Interviewer: The target is an Hpt domain-containing protein from Rhodocyclales: MPREPAPAPIESAVHFDPAALRHDLFDSTTALFNVLHTVHPWLADIRGQLRGAVDAGDTASIATICHKLRGGLAQLRASAAVDLVRQLEAACKADLNATLASDNSELLELEAELEALSAELAQFLALR

The starting design is a 64-residue minibinder: MSKIEKKLEKLLEFIKDEDPFGYELFKEIYEAGKKHGSLEEAKERIERLAENFDFFREFFRENR

This is the structural model for those sequences.
């Protein structure tokens, strides 16, 4: 390889805070990666549920999915995603009978942030 | 088995199929706490992190 790979990205993550998560885990790097191995497929699954609920026009399901997302994203300290999902959850809860447009800009921003988070998780997991 | 250990194991069994991320996270905190001899601290961390989940927050309120 023409140069060393970047140092372990724990302190350099952009979309979540793996150093804070590792601290929660008694500074165990092994425990951190066990959790991240679960987080990555969890995030993929719930992203699919969100898109499916949006496509179905099921605003109550969107609100439920956002609530679940917010909890998990907060654990990761994924603050950008948390802010976006809180806004979307509040909008859905304000009128559960209204249909959220599938191209709603807040939804698309959230989906883009979750995609970036998922890619960053994959990069971390590739290091182990 | 201590009172704290029994409580944490009860929580983990309750959420096992409900929230795989929460289950894995709290399981790993619990196991690291057992290994390093700090189950009280593990419980406190789980309770603090659970503030972000209404289900977990209500569970701890009911089981205080």
């Amino acid at each position: 390889m023409p140069r060393e790979p970047a140092p372990a990205p724990i302190e350099s993550a952009v979309h979540f805070d793996p150093a804070a998560l590792r601290h929660d885990l008694f500074d165990s790097t092994t425990a951190l990666f066990n959790v991240l191995h679960t987080v990555h497929p969890w995030l993929a699954d719930i992203r699919g549920q969100l898109r499916g609920a949006v496509d179905a026009g099921d605003t109550a399901s969107i609100a439920t999915i956002c609530h679940k997302l917010r909890g998990g994203l907060a654990q990761l300290r994924a603050s950008a995603a948390v802010d976006l999902v809180r806004q979307l959850e509040a909008a859905c809860k304000a009128d559960l009978n209204a249909t959220l447009a599938s191209d709603n800009s807040e939804l698309l921003e959230l989906e883009a942030e979750l995609e970036a988070l998922s890619a960053e998780l994959a990069q971390f997991l590739a290091l182990r | 088995m201590s009172k704290i250990e029994k409580k944490l194991e009860k929580l983990l069994e309750f959420i096992k199929d409900e929230d795989p991320f929460g289950y894995e996270l709290f399981k790993e905190i619990y196991e690291a706490g057992k290994k390093h001899g700090s189950l009280e601290e593990a419980k406190e961390r789980i309770e603090r992190l659970a503030e972000n989940f209404d289900f977990f927050r209500e569970f701890f309120r009911e089981n205080r």

How does it sit?

Designer: Its second and third helices lie against a mostly helical surface. Binder F21 nestles among target V39, W42, G72, Q75 and L76, while binder A32, E41, A42 and R45 surround the target's loop residue F26. All structures and outcomes here are computed predictions, not measurements.

Interviewer: Binder E28 touches target A31, N34 and V35, hydrogen-bonding to N34, and A32 touches target F26. How is predicted binding affected by E28->Q + A32->V?

Designer: Positively, so this becomes the current lead. Q28 keeps those contacts, and V32 adds target S28. Valine may fill the space beside the loop better, though either replacement could be responsible.

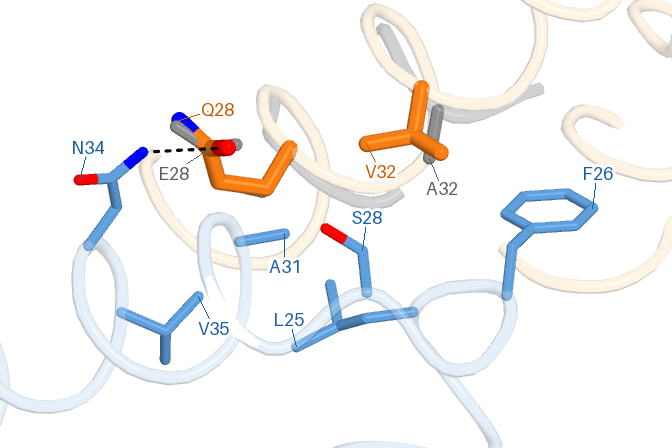
E28->Q + A32->V near target F26, S28 and N34, with old side chains gray, new ones orange and target residues blue. These views use one predicted model apiece and draw its polar contacts as dashes; the text follows the consensus of the predictions, so the two can differ.

Interviewer: Binder L25 meets target L25 and Q75, while R45 touches target F26 and hydrogen-bonds to the H23 and D24 backbone. With L25->D + R45->F, is the modelled complex more or less stable?

Designer: Far less stable, and it has no reliable arrangement. Burying a charge and removing arginine's hydrogen bonds are both plausible causes.

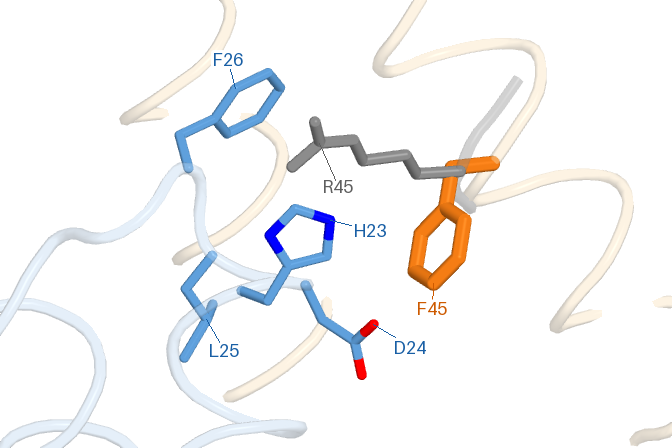
R45->F overlaid on the lead's pose, near target H23, D24 and F26.

Interviewer: Binder V32 touches target F26 and S28, and F53 touches target G71 and Q75. Would you expect V32->I + F53->P to help engagement?

Designer: No, I'd expect it to hinder engagement. I32 loses target S28, P53 makes no lasting contact, and binder Q28 loses its hydrogen bond. New salt bridges from binder D54 to target R70 and R86 apparently don't compensate.

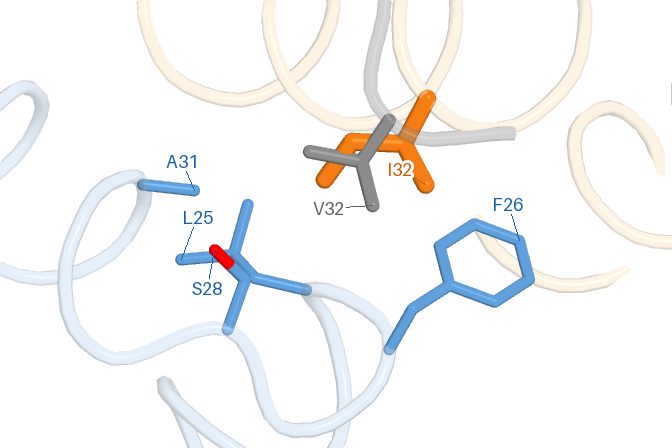
V32->I near target F26 and S28.

Interviewer: Binder L49 touches target D24, and its backbone hydrogen-bonds to target Q75, which binder L25 also meets. What does L25->F + L49->D do to predicted binding?

Designer: It weakens it. F25 reaches target L21 and V35, but D49 sits near target D24, where the like charges probably repel. Binder Q28's hydrogen bond also goes.

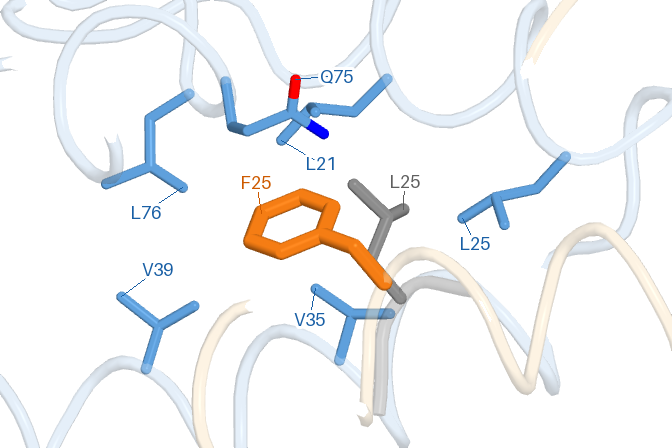
L25->F near target L21, V35 and Q75.

Interviewer: Binder Q28 hydrogen-bonds to target N34, and E41 rests on target F26. Would Q28->K + E41->S make the complex more or less stable?

Designer: Much less stable, by prediction. K28 trades target N34 for target L25, while S41 still touches F26. The lost bond may matter, as may the shorter side chain at 41.

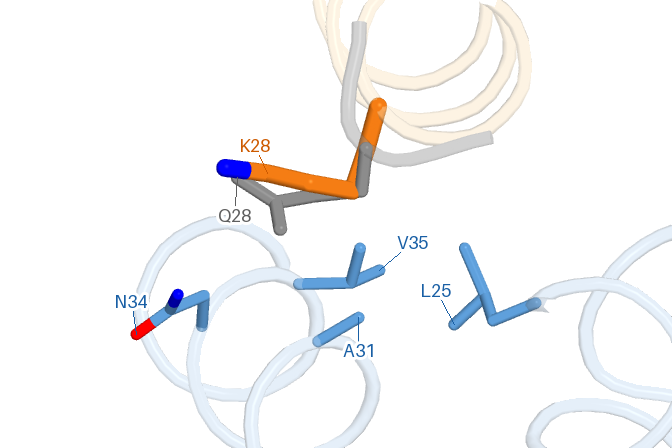
Q28->K near target L25, A31, N34 and V35.

Interviewer: Binder P20 grazes target T38, and L49 contacts target D24 and Q75. Should P20->S + L49->A help engagement?

Designer: Yes, it's predicted to help, and the current lead now adds both to Q28 and V32. S20 only brushes target T38 and W42, and A49 target Q75. However, binder N52 now meets target G71 and hydrogen-bonds to Q75, so the benefit may come indirectly, from the helices settling differently.

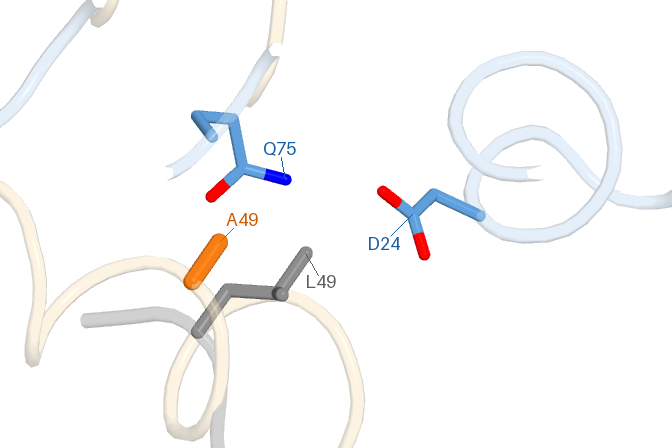
L49->A near target D24 and Q75.

Interviewer: Binder E31 and E47 make no consistent target contact. How does E31->L + E47->R affect predicted binding?

Designer: It doesn't, really, and the lead stays. Neither new side chain engages the target, which probably explains it.

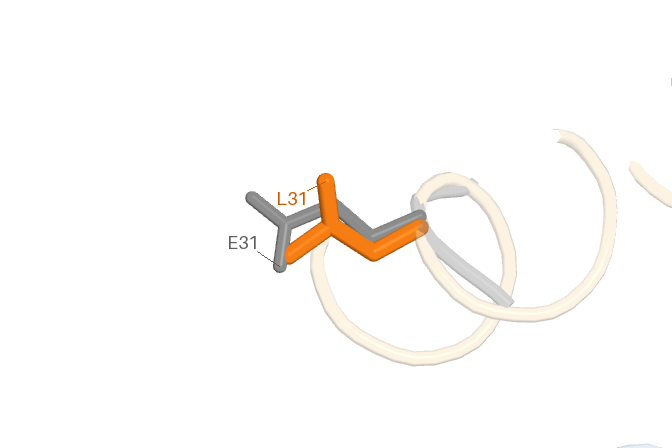
E31->L, with no target residue close enough to draw.

Interviewer: Binder F21 fills the pocket by target W42, and S38 skims target F26. Is the modelled complex more or less stable with F21->R + S38->R?

Designer: Far less stable. R38 rests against target F26, but R21 retains only W42. A charge probably suits this largely nonpolar pocket poorly.

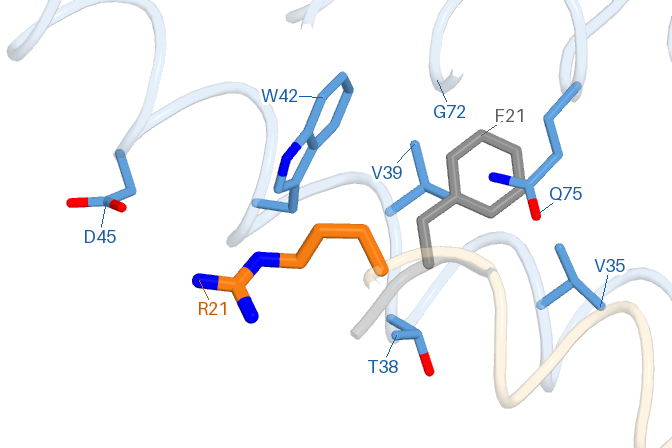
F21->R near target V39, W42 and G72.

Interviewer: Binder Q28 contacts target A31, N34 and V35, and V32 contacts target F26 and S28. Would you expect Q28->I + V32->M to help?

Designer: No, I'd expect weaker engagement. M32 adds target A31, but I28 touches only N34, without the hydrogen bond, and binder A42 leaves target F26. Those losses may outweigh methionine's reach.

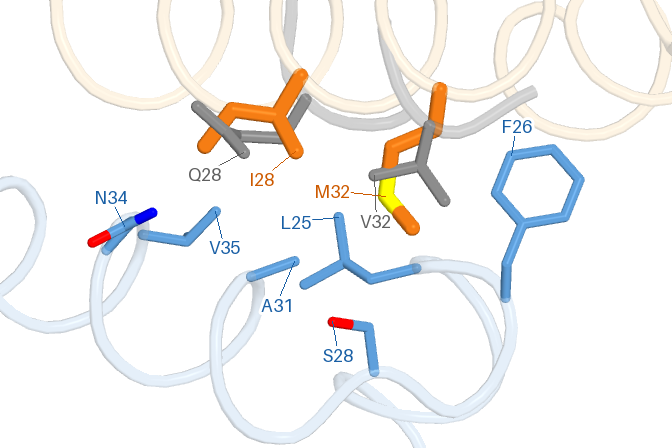
Q28->I + V32->M near target F26, A31 and N34.

Interviewer: Binder E24 lies against target V35 and T38, and binder L25 against target L25 and Q75. How does predicted binding respond to E24->V + L25->V?

Designer: It falls sharply. V24 keeps the same partners, but V25 touches only target V35, and binder N52 loses its hydrogen bond. Valine at 25 may be too short to span the site.

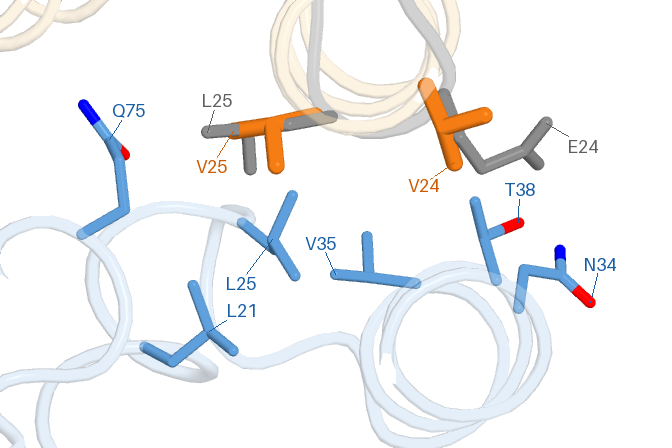
E24->V + L25->V near target L25, V35, T38 and Q75.

Interviewer: Binder F21 occupies the pocket, and E41 touches target F26. Would F21->W + E41->F raise or lower stability?

Designer: Lower it, the prediction says. W21 adds target L21 and T38, and F41 stays on F26. The contacts don't explain the drop, though the larger rings might crowd the interface.

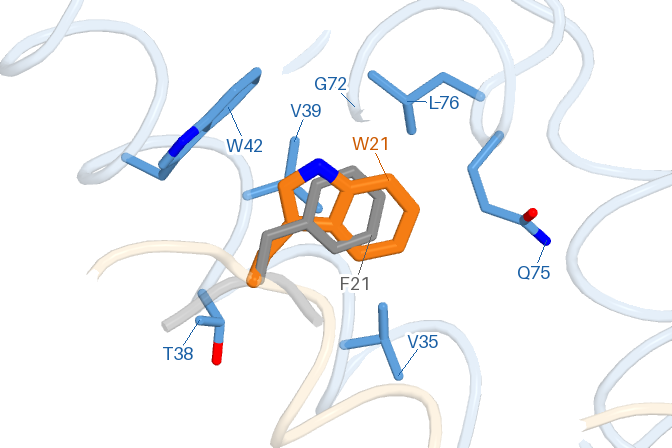
F21->W near target T38, V39 and W42.

Interviewer: Binder N52 contacts target G71 and Q75, beside the pocket holding binder F21. Should F21->L + N52->Y help engagement?

Designer: No, it's predicted to hinder it. L21 loses target V35, Q75 and L76, and Y52 touches only target A74. An underfilled pocket and the lost hydrogen bond could both contribute.

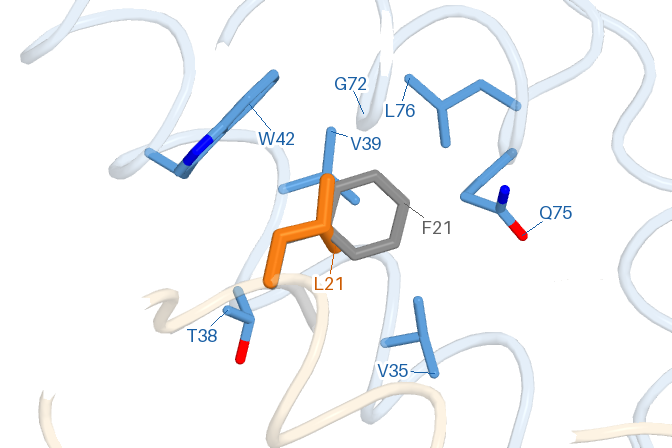
F21->L near target V35, W42, Q75 and L76.

Interviewer: Binder E24 meets target V35 and T38, and F53 now meets target G72 and Q75. How is computed binding affected by E24->H + F53->L?

Designer: Very negatively. H24 keeps only target T38, and L53 merely grazes target G71 and Q75. Packing seems to loosen in both places.

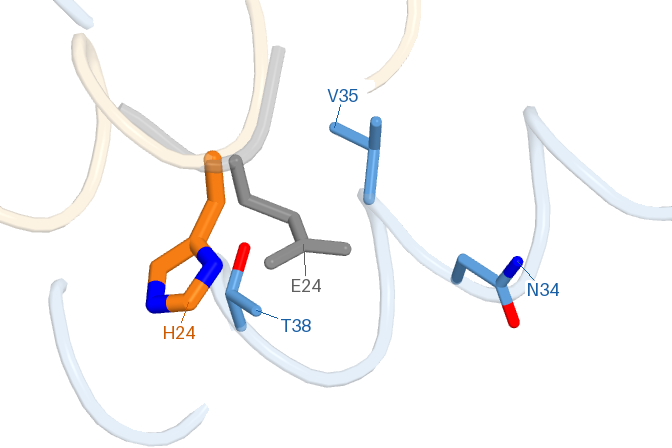
E24->H near target N34, V35 and T38.

Interviewer: Binder G33 skims target F26, and E24 rests on target V35 and T38. With E24->L + G33->H, is the complex more or less stable?

Designer: Much less stable in the prediction, with no dependable placement to read contacts from. Perhaps histidine needs room that glycine doesn't, or leucine cannot stand in for glutamate.

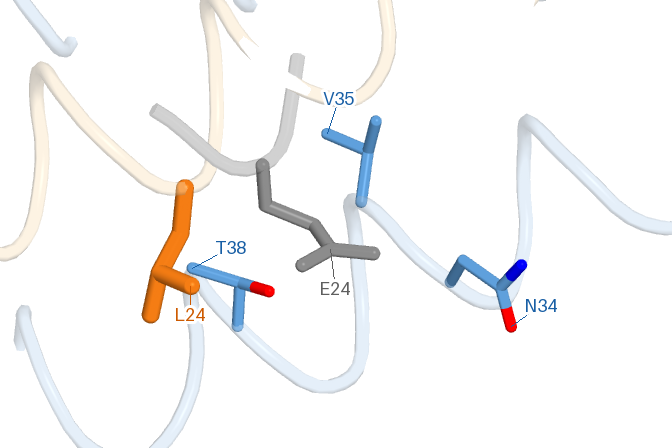
E24->L near target N34, V35 and T38.

Interviewer: Binder E41 touches target F26, and N52 hydrogen-bonds to target Q75. Would you expect E41->Y + N52->Q to help?

Designer: No, I'd expect it to hurt. Y41 keeps target F26, while Q52 meets target G71 and A74 without that bond. Binder R45 also loses its bond to target D24. Asparagine's shorter reach may suit position 52.

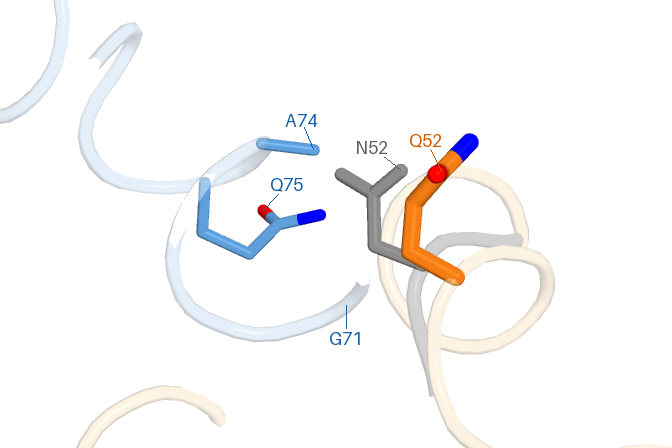
N52->Q near target G71, A74 and Q75.

Interviewer: With binder F21 in the pocket and S38 brushing target F26, what does F21->Y + S38->D do to predicted binding?

Designer: Very little, so the lead stands. Y21 keeps the pocket contacts and hydrogen-bonds to target G72's backbone, and D38 settles on target F26. Binder Q28 loses its hydrogen bond, perhaps offsetting these gains.

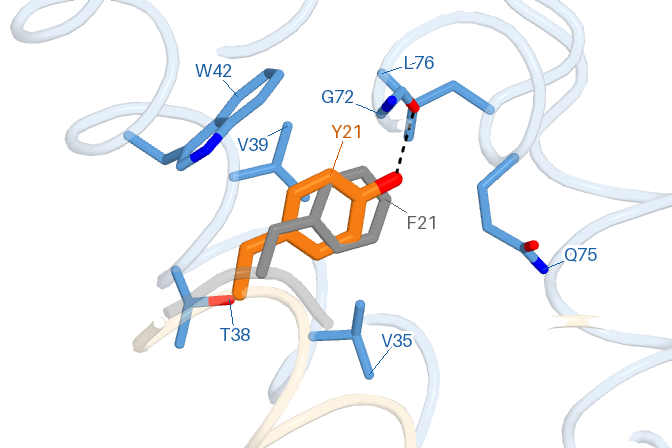
F21->Y near target W42, G72 and Q75.

Interviewer: Again, binder E24 touches target V35 and T38, and G33 grazes target F26. Does E24->Q + G33->V leave the modelled complex more or less stable?

Designer: Far less stable. Q24 keeps its partners and V33 presses on target F26, but binder V32 loses target S28, and binder E41 loses F26. Valine may displace the loop, or the charge at 24 may matter.

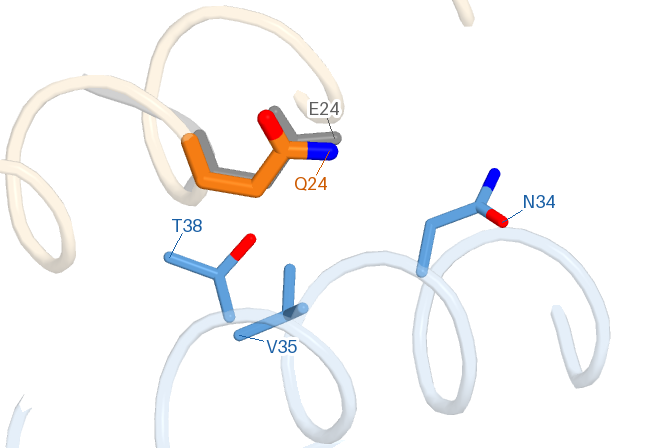
E24->Q near target N34, V35 and T38.

Interviewer: Binder D19 lightly contacts target W42 and K68, near F21's pocket. Should D19->N + F21->L help engagement?

Designer: No, predicted engagement weakens. N19 holds no steady contact, and L21 again loses target V35, Q75 and L76, suggesting an underfilled pocket.

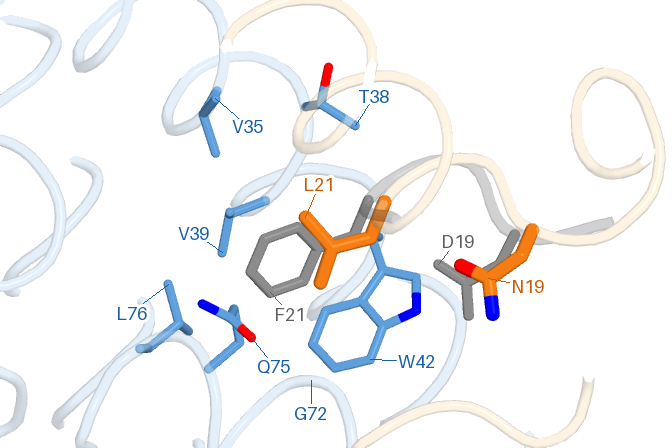
D19->N + F21->L near target V39, W42 and L76.

Interviewer: And how does D19->N alone, beside target W42 and K68, affect predicted binding?

Designer: Hardly at all, so it isn't kept, although N19 hydrogen-bonds to target W42. That points to F21->L as the previous candidate's liability.

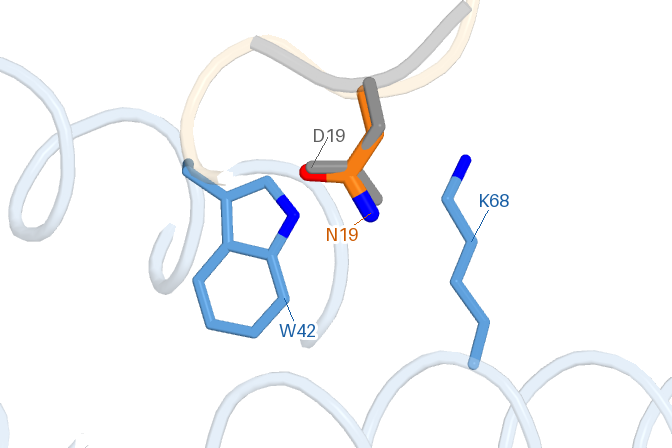
D19->N near target W42 and K68.

Interviewer: Which candidate is best overall?

Designer: The one carrying P20->S + E28->Q + A32->V + L49->A. It is predicted to bind far better than the start, with a confidently modelled interface: MSKIEKKLEKLLEFIKDEDSFGYELFKQIYEVGKKHGSLEEAKERIERAAENFDFFREFFRENR

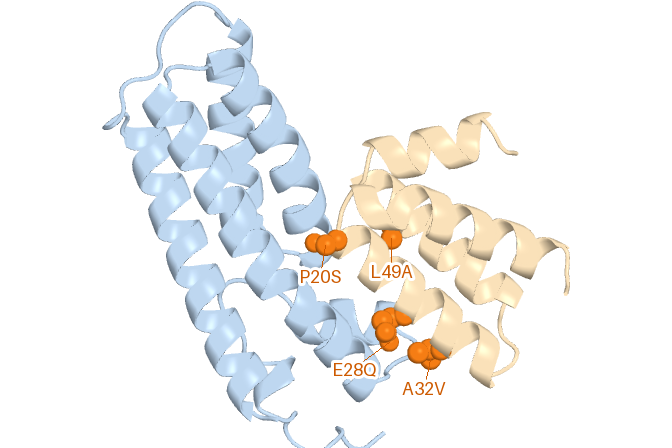
The final complex, with the target pale blue, the binder pale orange and changed side chains as orange spheres.

Interviewer: So what does this target want from a binder?

Designer: The predictions favor phenylalanine at binder position 21, in the pocket around target V39, W42 and L76. Tyrosine appears tolerated, whereas candidates with leucine, tryptophan or arginine fare worse. Along the same helix they favor glutamate at 24 against target V35 and T38, leucine at 25 reaching target Q75, and glutamine at 28 bonding to target N34.

Around target F26 they favor compact binder residues, V32, G33 and A42, alongside E41 and an R45 that bonds to the target backbone. Near target Q75 they favor a small binder A49, a hydrogen-bonding N52 and an aromatic F53, with binder D54 bonding to target H67.

They suggest avoiding charge at binder 21 or 25, an acid near target D24, and bulk at binder 33, though paired replacements leave most individual effects uncertain. Extra contacts alone don't improve predicted binding, so aim to preserve the pocket fit and the packing around target F26.